Interviewer: What is the target, and where does the binder sit?

Designer: It is a BTB domain-containing protein from Polyporales fungi. The site combines helices and loops, with hydrophobic side chains bordered by charged ones. Every structure and effect here is a prediction, with no binding measurements behind it.

Interviewer: The target sequence is: MQAKVPETVKAEDLVHKRHSRFYFADGNTIFLVDGVLYNIHRYFLQRDSPVFRDLFSLPERGCGEGSTDQSPVCLEGTRSIDMERFLSILYPPRIGHYDLQTTEEWTSVLELAYKWQFDSVCELAADKLSHVASLVDQVILGRRYGLEKMLLDARVRLCEREAPISLDEGRRLGLDECIVIGEVRQKARANLFATAAMKFDEWDIRMLQKAFQALDS

The starting design, a 66-residue minibinder, is: MPRRLTPEEIRREMEEVRRDQRARGGGPPSLSFLIRVYELAIDILQYGDPEEAEEYIREFRRRRRR

Modelled complex:
Amino acid sequence: MQAKVPETVKAEDLVHKRHSRFYFADGNTIFLVDGVLYNIHRYFLQRDSPVFRDLFSLPERGCGEGSTDQSPVCLEGTRSIDMERFLSILYPPRIGHYDLQTTEEWTSVLELAYKWQFDSVCELAADKLSHVASLVDQVILGRRYGLEKMLLDARVRLCEREAPISLDEGRRLGLDECIVIGEVRQKARANLFATAAMKFDEWDIRMLQKAFQALDS
Amino acid sequence: MPRRLTPEEIRREMEEVRRDQRARGGGPPSLSFLIRVYELAIDILQYGDPEEAEEYIREFRRRRRR
């Protein structure tokens, strides 16, 4: 068993440990991420990522890279914790269930999924973030990753709520976002109705979209 | 803000890297190298000047030869 890892080569100075969960005996591609080896199935990468699909379609790469622990595919731009979170989506502990619960965890998944263009995983992460992330985080992430539905919904909710943008929220959102939110909040409320909470109708949503048009362009 | 590379752009970048390797007498590029080129291209497209991006990619290809 030990014979699979040579002791005398440069790789001996960098003997990497196998991940306890995501090193599958029947895996067909070994990745090295942040000093940890992962052995997973190309099928999911090719199915859901046009980037990996194109990368794996180039025949010259097929010279055994990723077939042994000593010749892994290196993902230098990825941290092991982010890889673990992402793989837990591709290999969930139970069908239809995910262990991830926090904004940080789902943001980690979103970032990696966006980078590698896993659109279905981006959609899943956005849906989860819409339920666990603060409205400010949803605006920031929505703008950053082009998540139009989440961004619109979060802006609507910030405008609908009774409480105005707090100082901390404003510092995170930035001046332009705060000014436009203030404009929308004022316009949506008749002058006879203070800053009460409300439910936006189609006219309010359209007015909001127009107000953000210049900022979003 | 973040820009995605289209499938066509991805193929074009990968073919250019492959062509450069062959022109310099190197073997076919590894998957690890192509992955790193993709990651650098993403970073540059999000934050960089196109001329800087070209220069950075060119330097990255040169260093791979060691």
């Amino acid at each position: 068993m030990q014979a699979k890892v040579p002791e005398t080569v440069k790789a001996e100075d960098l003997v990497h440990k196998r991940h306890s969960r995501f090193y599958f005996a029947d895996g067909n591609t070994i990745f090295l991420v942040d000093g940890v080896l992962y052995n997973i199935h190309r099928y999911f990468l090719q199915r859901d990522s046009p980037v990996f699909r194109d990368l794996f379609s180039l025949p010259e790469r097929g010279c055994g890279e990723g077939s042994t622990d000593q010749s892994p595919v290196c993902l230098e731009g990825t941290r092991s914790i982010d890889m673990e979170r992402f793989l837990s989506i591709l290999y969930p502990p139970r069908i239809g269930h995910y262990d991830l619960q926090t904004t940080e965890e789902w943001t980690s998944v979103l970032e990696l999924a966006y980078k590698w263009q896993f659109d279905s995983v981006c959609e899943l992460a956005a849906d989860k973030l819409s339920h666990v992330a603060s409205l400010v985080d949803q605006v920031i992430l929505g703008r950053r990753y082009g998540l139009e539905k989440m961004l619109l919904d979060a802006r609507v909710r910030l405008c609908e709520r009774e409480a105005p943008i707090s100082l901390d929220e404003g510092r995170r959102l930035g001046l332009d976002e705060c000014i436009v939110i203030g404009e929308v909040r004022q316009k949506a409320r008749a002058n006879l109705f203070a800053t009460a909470a409300m439910k936006f109708d189609e006219w309010d949503i359209r007015m909001l979209q127009k107000a953000f048009q210049a900022l979003d362009s | 803000m973040p820009r995605r590379l289209t499938p066509e752009e991805i193929r074009r970048e990968m073919e250019e890297v492959r062509r450069d390797q062959r022109a310099r007498g190197g073997g076919p590029p590894s998957l690890s190298f192509l992955i790193r080129v993709y990651e650098l291209a993403i970073d540059i497209l999000q934050y960089g000047d196109p001329e800087e991006a070209e220069e950075y990619i060119r330097e990255f290809r040169r260093r791979r030869r060691r």

How do they meet?

Designer: Mainly through the binder's second helix. Its Leu31, Leu34 and Ile35 gather around target Leu55. Binder Ser32 hydrogen-bonds to target Glu65 and the Cys74 backbone, and Tyr38 to target Gln117 and the Lys115 backbone. Binder Arg36 and Glu39 form salt bridges with target Glu76 and Lys115, respectively.

Interviewer: Take this design as the current lead. What if its leucine 5 goes to asparagine and leucine 34 to aspartate?

Designer: The variant is predicted to bind far worse, with no reliable placement on the target. Leu5 has no steady contact, but Leu34 rests against target Leu55. A short, charged side chain probably suits that greasy neighbour poorly, though neither edit is tested alone.

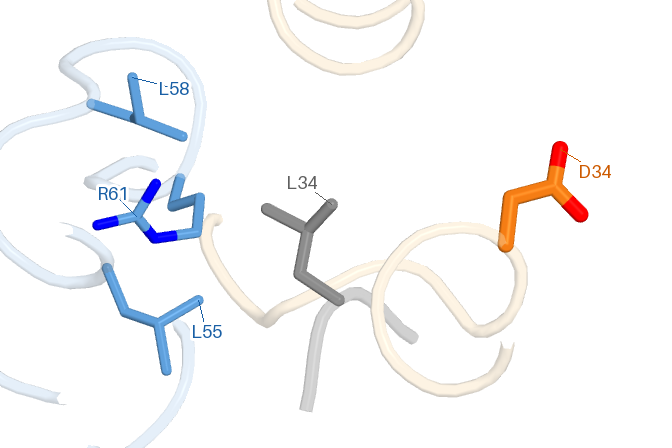
Leucine 34 to aspartate, overlaid on the earlier pose near target Leu55, Leu58 and Arg61, with the old side chain gray, the new one orange and target residues blue. In every panel, a dashed line is a polar contact in that particular model; the discussion ignores those that don't recur across predictions.

Interviewer: And methionine 14 to phenylalanine with glutamate 39 to aspartate?

Designer: It ranks about level, so the current lead stays. Neither residue at 14 engages the target. The shorter Asp39 gives up the salt bridge to target Lys115 and a hydrogen bond to the Gly77 backbone, but hydrogen-bonds to Trp116. The pose shifts and binder Asp43 pairs with Lys115, which may compensate.

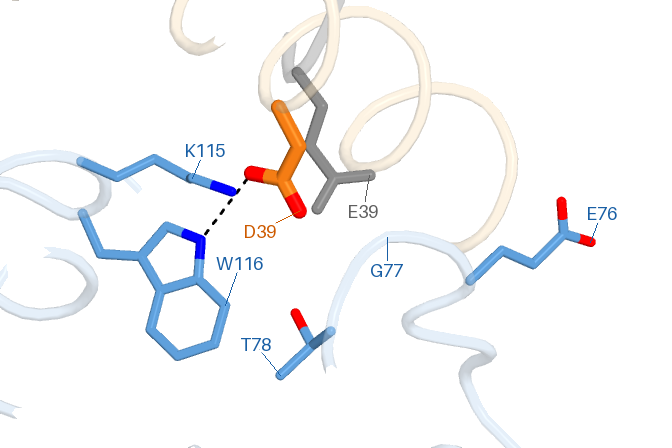
Glutamate 39 to aspartate, near target Gly77, Lys115 and Trp116.

Interviewer: What about leucine 5 to threonine, serine 32 to alanine and glutamate 39 to isoleucine?

Designer: These are predicted to impair binding, and no dependable pose emerges. Alanine lacks the hydroxyl that Ser32 offers to target Glu65 and Cys74, and isoleucine cannot form a salt bridge with target Lys115. Either loss could matter.

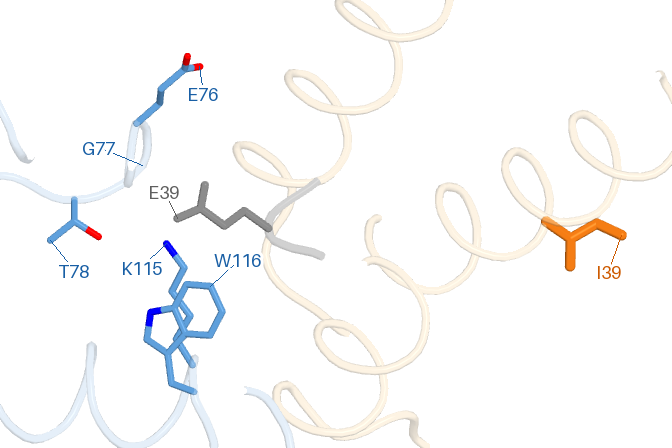
Glutamate 39 to isoleucine, overlaid on the earlier pose near target Gly77, Lys115 and Trp116.

Interviewer: Proline 28 to methionine and leucine 34 to glutamine?

Designer: That pair is expected to enhance affinity and becomes the current lead. Pro28 touches target Glu60, whereas the longer, flexible Met28 meets Leu58. Gln34 keeps the contact with target Leu55, perhaps because it is uncharged and longer than aspartate. Binder Arg18 also gains a salt bridge to target Asp54. The edits' shares cannot be separated.

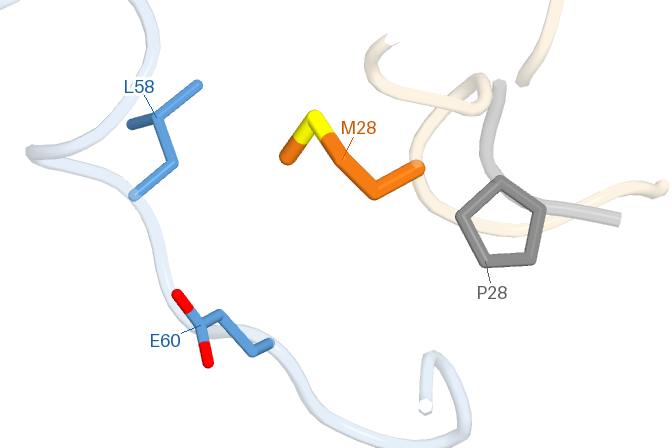
Proline 28 to methionine, beside target Leu58 and Glu60.

Interviewer: How do serine 30 to asparagine and serine 32 to valine fare?

Designer: The variant ranks far lower and has no convincing pose. Ser30 only grazes target Glu65, so Ser32 is the likelier source of the drop. Valine replaces its hydrogen-bonding hydroxyl with branched hydrocarbon.

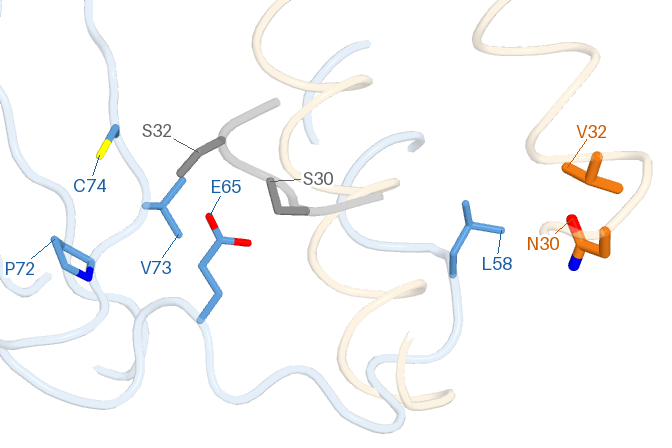
Serine 32 to valine and serine 30 to asparagine, overlaid on the earlier pose near target Glu65, Val73 and Cys74.

Interviewer: Suppose tyrosine 38 goes to phenylalanine and glutamate 39 to leucine.

Designer: Together they are predicted to destabilize the complex severely, leaving its arrangement uncertain. Phenylalanine keeps a ring for target Val51 and Trp116 but lacks the hydroxyl for bonding around Lys115 and Gln117. Leucine removes the charge facing Lys115. This patch seems to need polar partners.

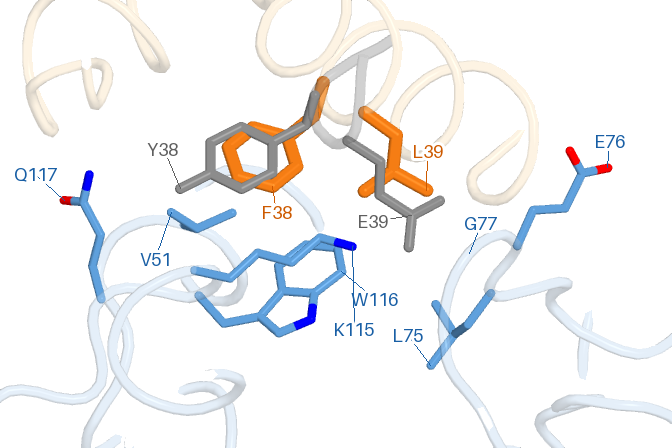
Tyrosine 38 to phenylalanine and glutamate 39 to leucine, near target Val51, Lys115, Trp116 and Gln117.

Interviewer: What happens with arginine 18 to alanine, leucine 31 to isoleucine, arginine 36 to tyrosine and glutamate 39 to leucine?

Designer: Affinity is expected to be greatly reduced, and the binder finds no clear position. The edits remove the charges that pair with target Asp54, Glu76 and Lys115. Isoleucine also branches closer to the backbone, which might disturb the fit against target Leu55, Phe56 and Val73. No single cause stands out.

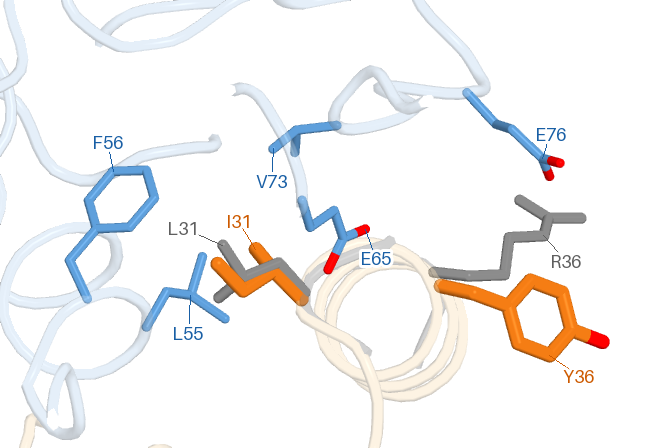
Leucine 31 to isoleucine and arginine 36 to tyrosine, near target Leu55, Phe56, Val73 and Glu76.

Interviewer: And arginine 4 to leucine with arginine 18 to alanine?

Designer: This one is predicted to bind much worse, without a trustworthy pose. In the current lead, Arg4 lies against target Tyr114 and Gln117 and pairs with Asp119, while Arg18 pairs with Asp54. Losing positive charge opposite those acids is a plausible explanation.

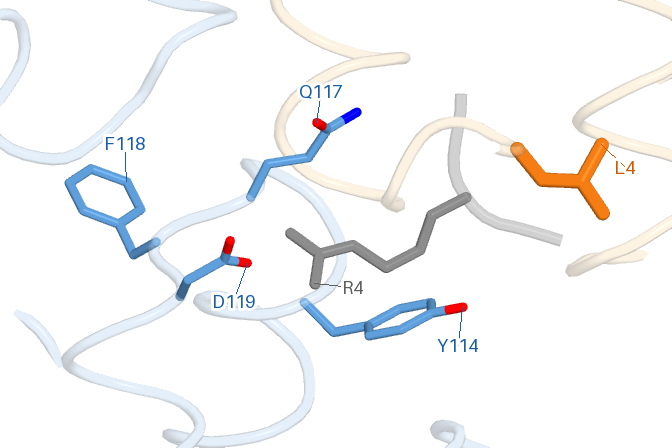
Arginine 4 to leucine, overlaid on the earlier pose near target Tyr114, Gln117 and Asp119.

Interviewer: Glycine 27 to arginine and glutamine 46 to leucine?

Designer: They are predicted to improve binding, and both are carried forward. Gln46 has no steady partner, but Leu46 settles against target Tyr114 and Tyr145, whose rings suit a hydrophobic neighbour. Binder Ile42 also gains contact with target Lys115. Position 27 has no lasting contact before or after, so I suspect the leucine matters more.

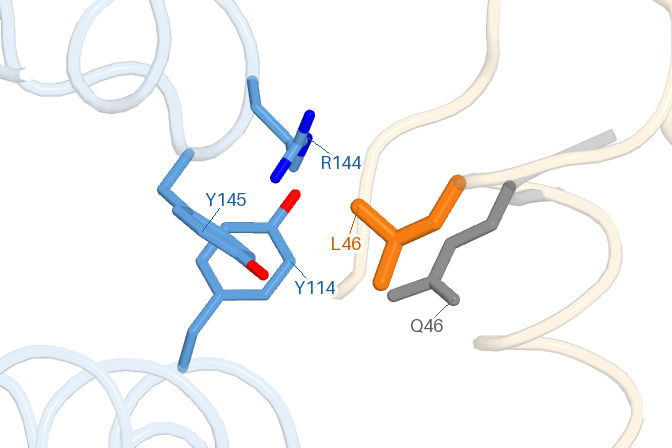
Glutamine 46 to leucine, beside target Tyr114, Arg144 and Tyr145.

Interviewer: What of glutamate 15 to glutamine and leucine 31 to tyrosine?

Designer: The variant ranks higher and takes over as the current lead. Glu15, in the first helix, puts negative charge beside target Asp54. Glutamine keeps that contact, presumably without the repulsion, and hydrogen-bonds to target Ser57. The larger Tyr31 retains leucine's contacts and reaches target Pro59. Either could help, even though binder Ile35 and Tyr38 lose touch with target Trp116.

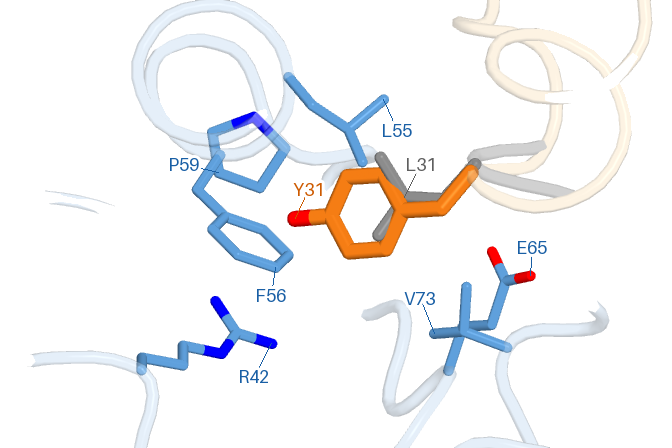
Leucine 31 to tyrosine, among target Leu55, Phe56, Pro59, Glu65 and Val73.

Interviewer: Consider arginine 19 to tryptophan, tyrosine 31 to glutamine, glutamine 34 to histidine and glutamate 39 to arginine.

Designer: That set is predicted to impair binding sharply, and the pose is unresolved. Gln31 brings a polar group to a largely hydrophobic patch, and Arg39 would face the like charge of target Lys115. Both are suspects, though rings also replace Gln34, beside target Leu55, and Arg19, which only brushes Leu58.

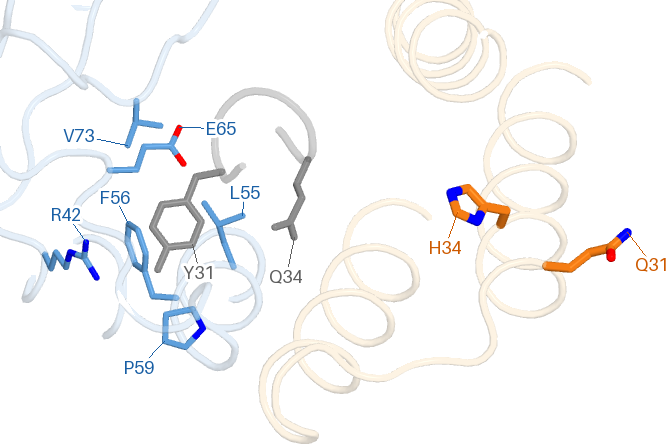
Tyrosine 31 to glutamine and glutamine 34 to histidine, overlaid on the earlier pose near target Leu55, Phe56 and Val73.

Interviewer: How about isoleucine 35 to leucine, glutamate 39 to asparagine, isoleucine 42 to valine and aspartate 49 to arginine?

Designer: The combination is predicted to stabilize the complex, making it the current lead. Leu35 keeps target Leu55 and Leu75 and adds Phe52, suggesting a better-matched shape. Asn39 preserves the hydrogen bond that Glu39 by now makes to target Trp116, while binder Asp43 takes over the Lys115 salt bridge. Val42 still touches Lys115, and position 49 stays unengaged. Credit belongs to the group.

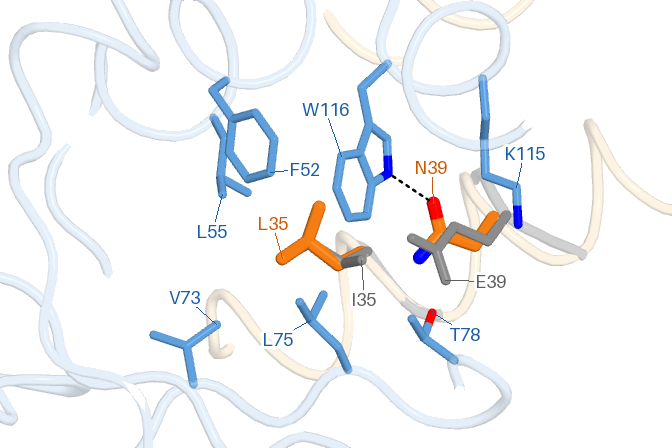
Isoleucine 35 to leucine and glutamate 39 to asparagine, near target Phe52, Leu55, Leu75, Lys115 and Trp116.

Interviewer: Isoleucine 44 to leucine, tyrosine 47 to glutamate and arginine 58 to glutamate?

Designer: This variant is predicted to bind better, and the edits are kept. Local contacts don't explain it: none of the new residues holds the target, and Tyr47's hydrogen bonds to target Glu111 and Tyr145 vanish. The effect may be indirect, since binder Arg11 now hydrogen-bonds to target Gln117, and Arg22 to the backbone of target Leu58 and Pro59.

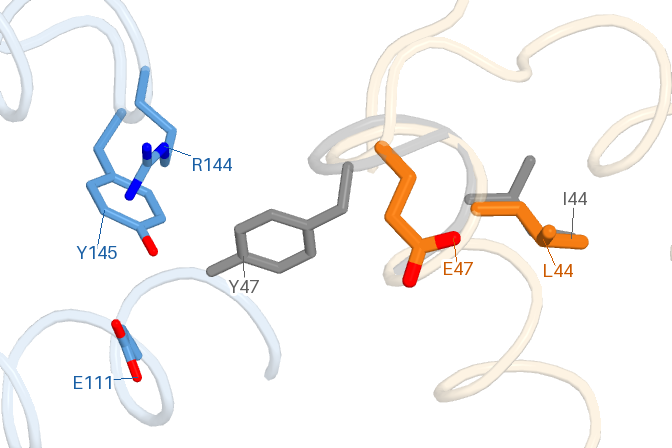
Tyrosine 47 to glutamate and isoleucine 44 to leucine, with target Glu111, Arg144 and Tyr145.

Interviewer: And glutamate 13 to alanine with leucine 45 to alanine?

Designer: It ranks lower. Neither position engages the target before or after, yet binder Gln15 and Arg22 lose their hydrogen bonds to it. The first helix may sit differently, though the cause is unclear.

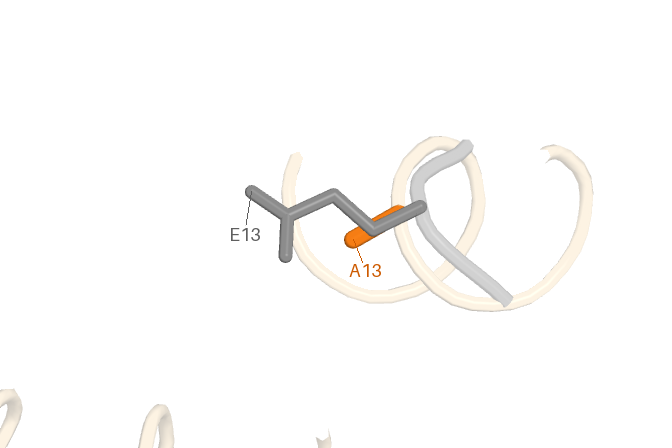
Glutamate 13 to alanine, with no target residue near enough to draw.

Interviewer: What if leucine 45 to alanine comes with phenylalanine 33 to glutamate?

Designer: Predicted binding is essentially unchanged, and the current lead stands. Neither position has a steady target partner. Some first-helix hydrogen bonds go, while binder Pro7 and Leu46 gain contacts with target Gln117 and Arg144. Ala45 therefore seems tolerable, at least in this pairing.

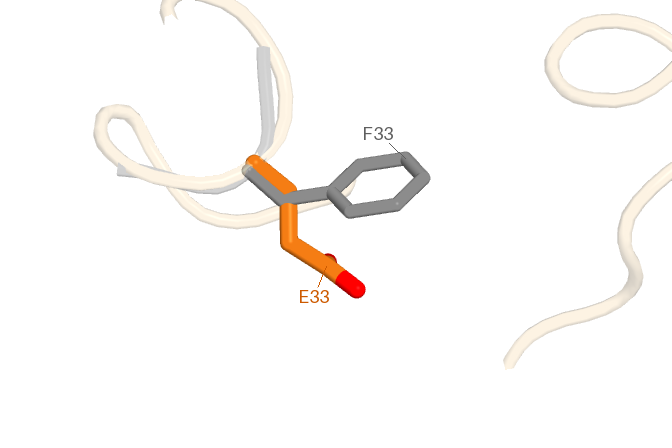
Phenylalanine 33 to glutamate, with no target residue within drawing range.

Interviewer: Glutamine 15 to histidine, tyrosine 31 to phenylalanine, serine 32 to tyrosine and valine 42 to glutamate?

Designer: They are expected to reduce affinity greatly, with no settled pose. A bulky Tyr32 probably cannot reproduce serine's close bonds to target Glu65 and Cys74. However, His15 may also upset the bond to target Ser57, Phe31 drops a hydroxyl, and Glu42 alters a contact with target Lys115.

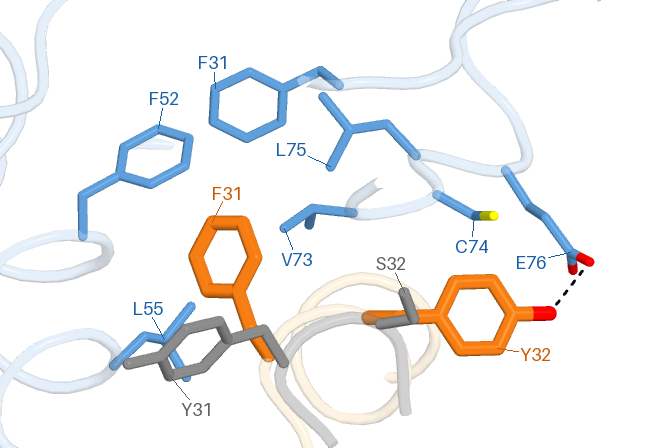
Tyrosine 31 to phenylalanine and serine 32 to tyrosine on the binder, near target Phe52, Leu55, Val73 and Cys74.

Interviewer: Which design is best overall?

Designer: The one that adds Leu44, Glu47 and Glu58 to the earlier retained edits. It ranks far higher than the start, and its interface is predicted with confidence.

Its sequence is: MPRRLTPEEIRREMQEVRRDQRARGGRMPSYSFQLRVYNLAVDLLLEGRPEEAEEYIEEFRRRRRR

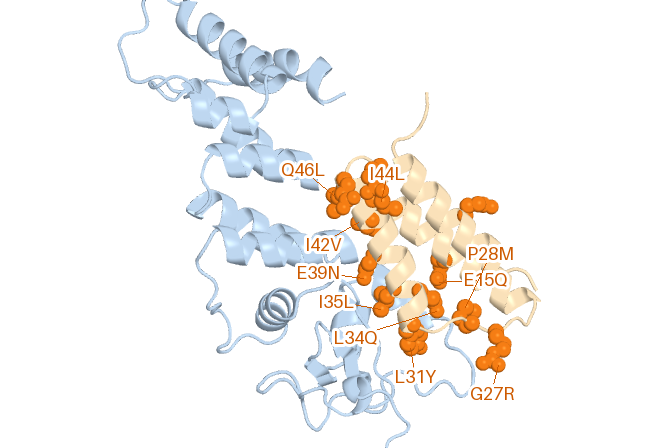
The final complex, target pale blue and binder pale orange, with side chains that differ from the start as orange spheres.

Interviewer: So what does this target want from a binder?

Designer: The predictions favor a hydrophobic centre with polar edges, although grouped edits leave individual contributions uncertain. Binder Tyr31 and Leu35 cover target Phe52, Leu55, Phe56, Val73 and Leu75, with uncharged Gln34 alongside, and Leu46 meets target Tyr114 and Tyr145.

Around them, the predictions favor a small hydroxyl at binder position 32, tyrosine at 38 and a hydrogen-bonding residue such as asparagine at 39. Binder Asp43 complements target Lys115, and Arg36 complements Glu76. Near target Asp54, the first helix offers Arg11, Arg18 and neutral Gln15.

They argue against replacing Ser32, stripping arginines that face target acids, or placing an acid at binder position 15 or 34, glutamine at 31, or a hydrophobic or positive side chain at 39.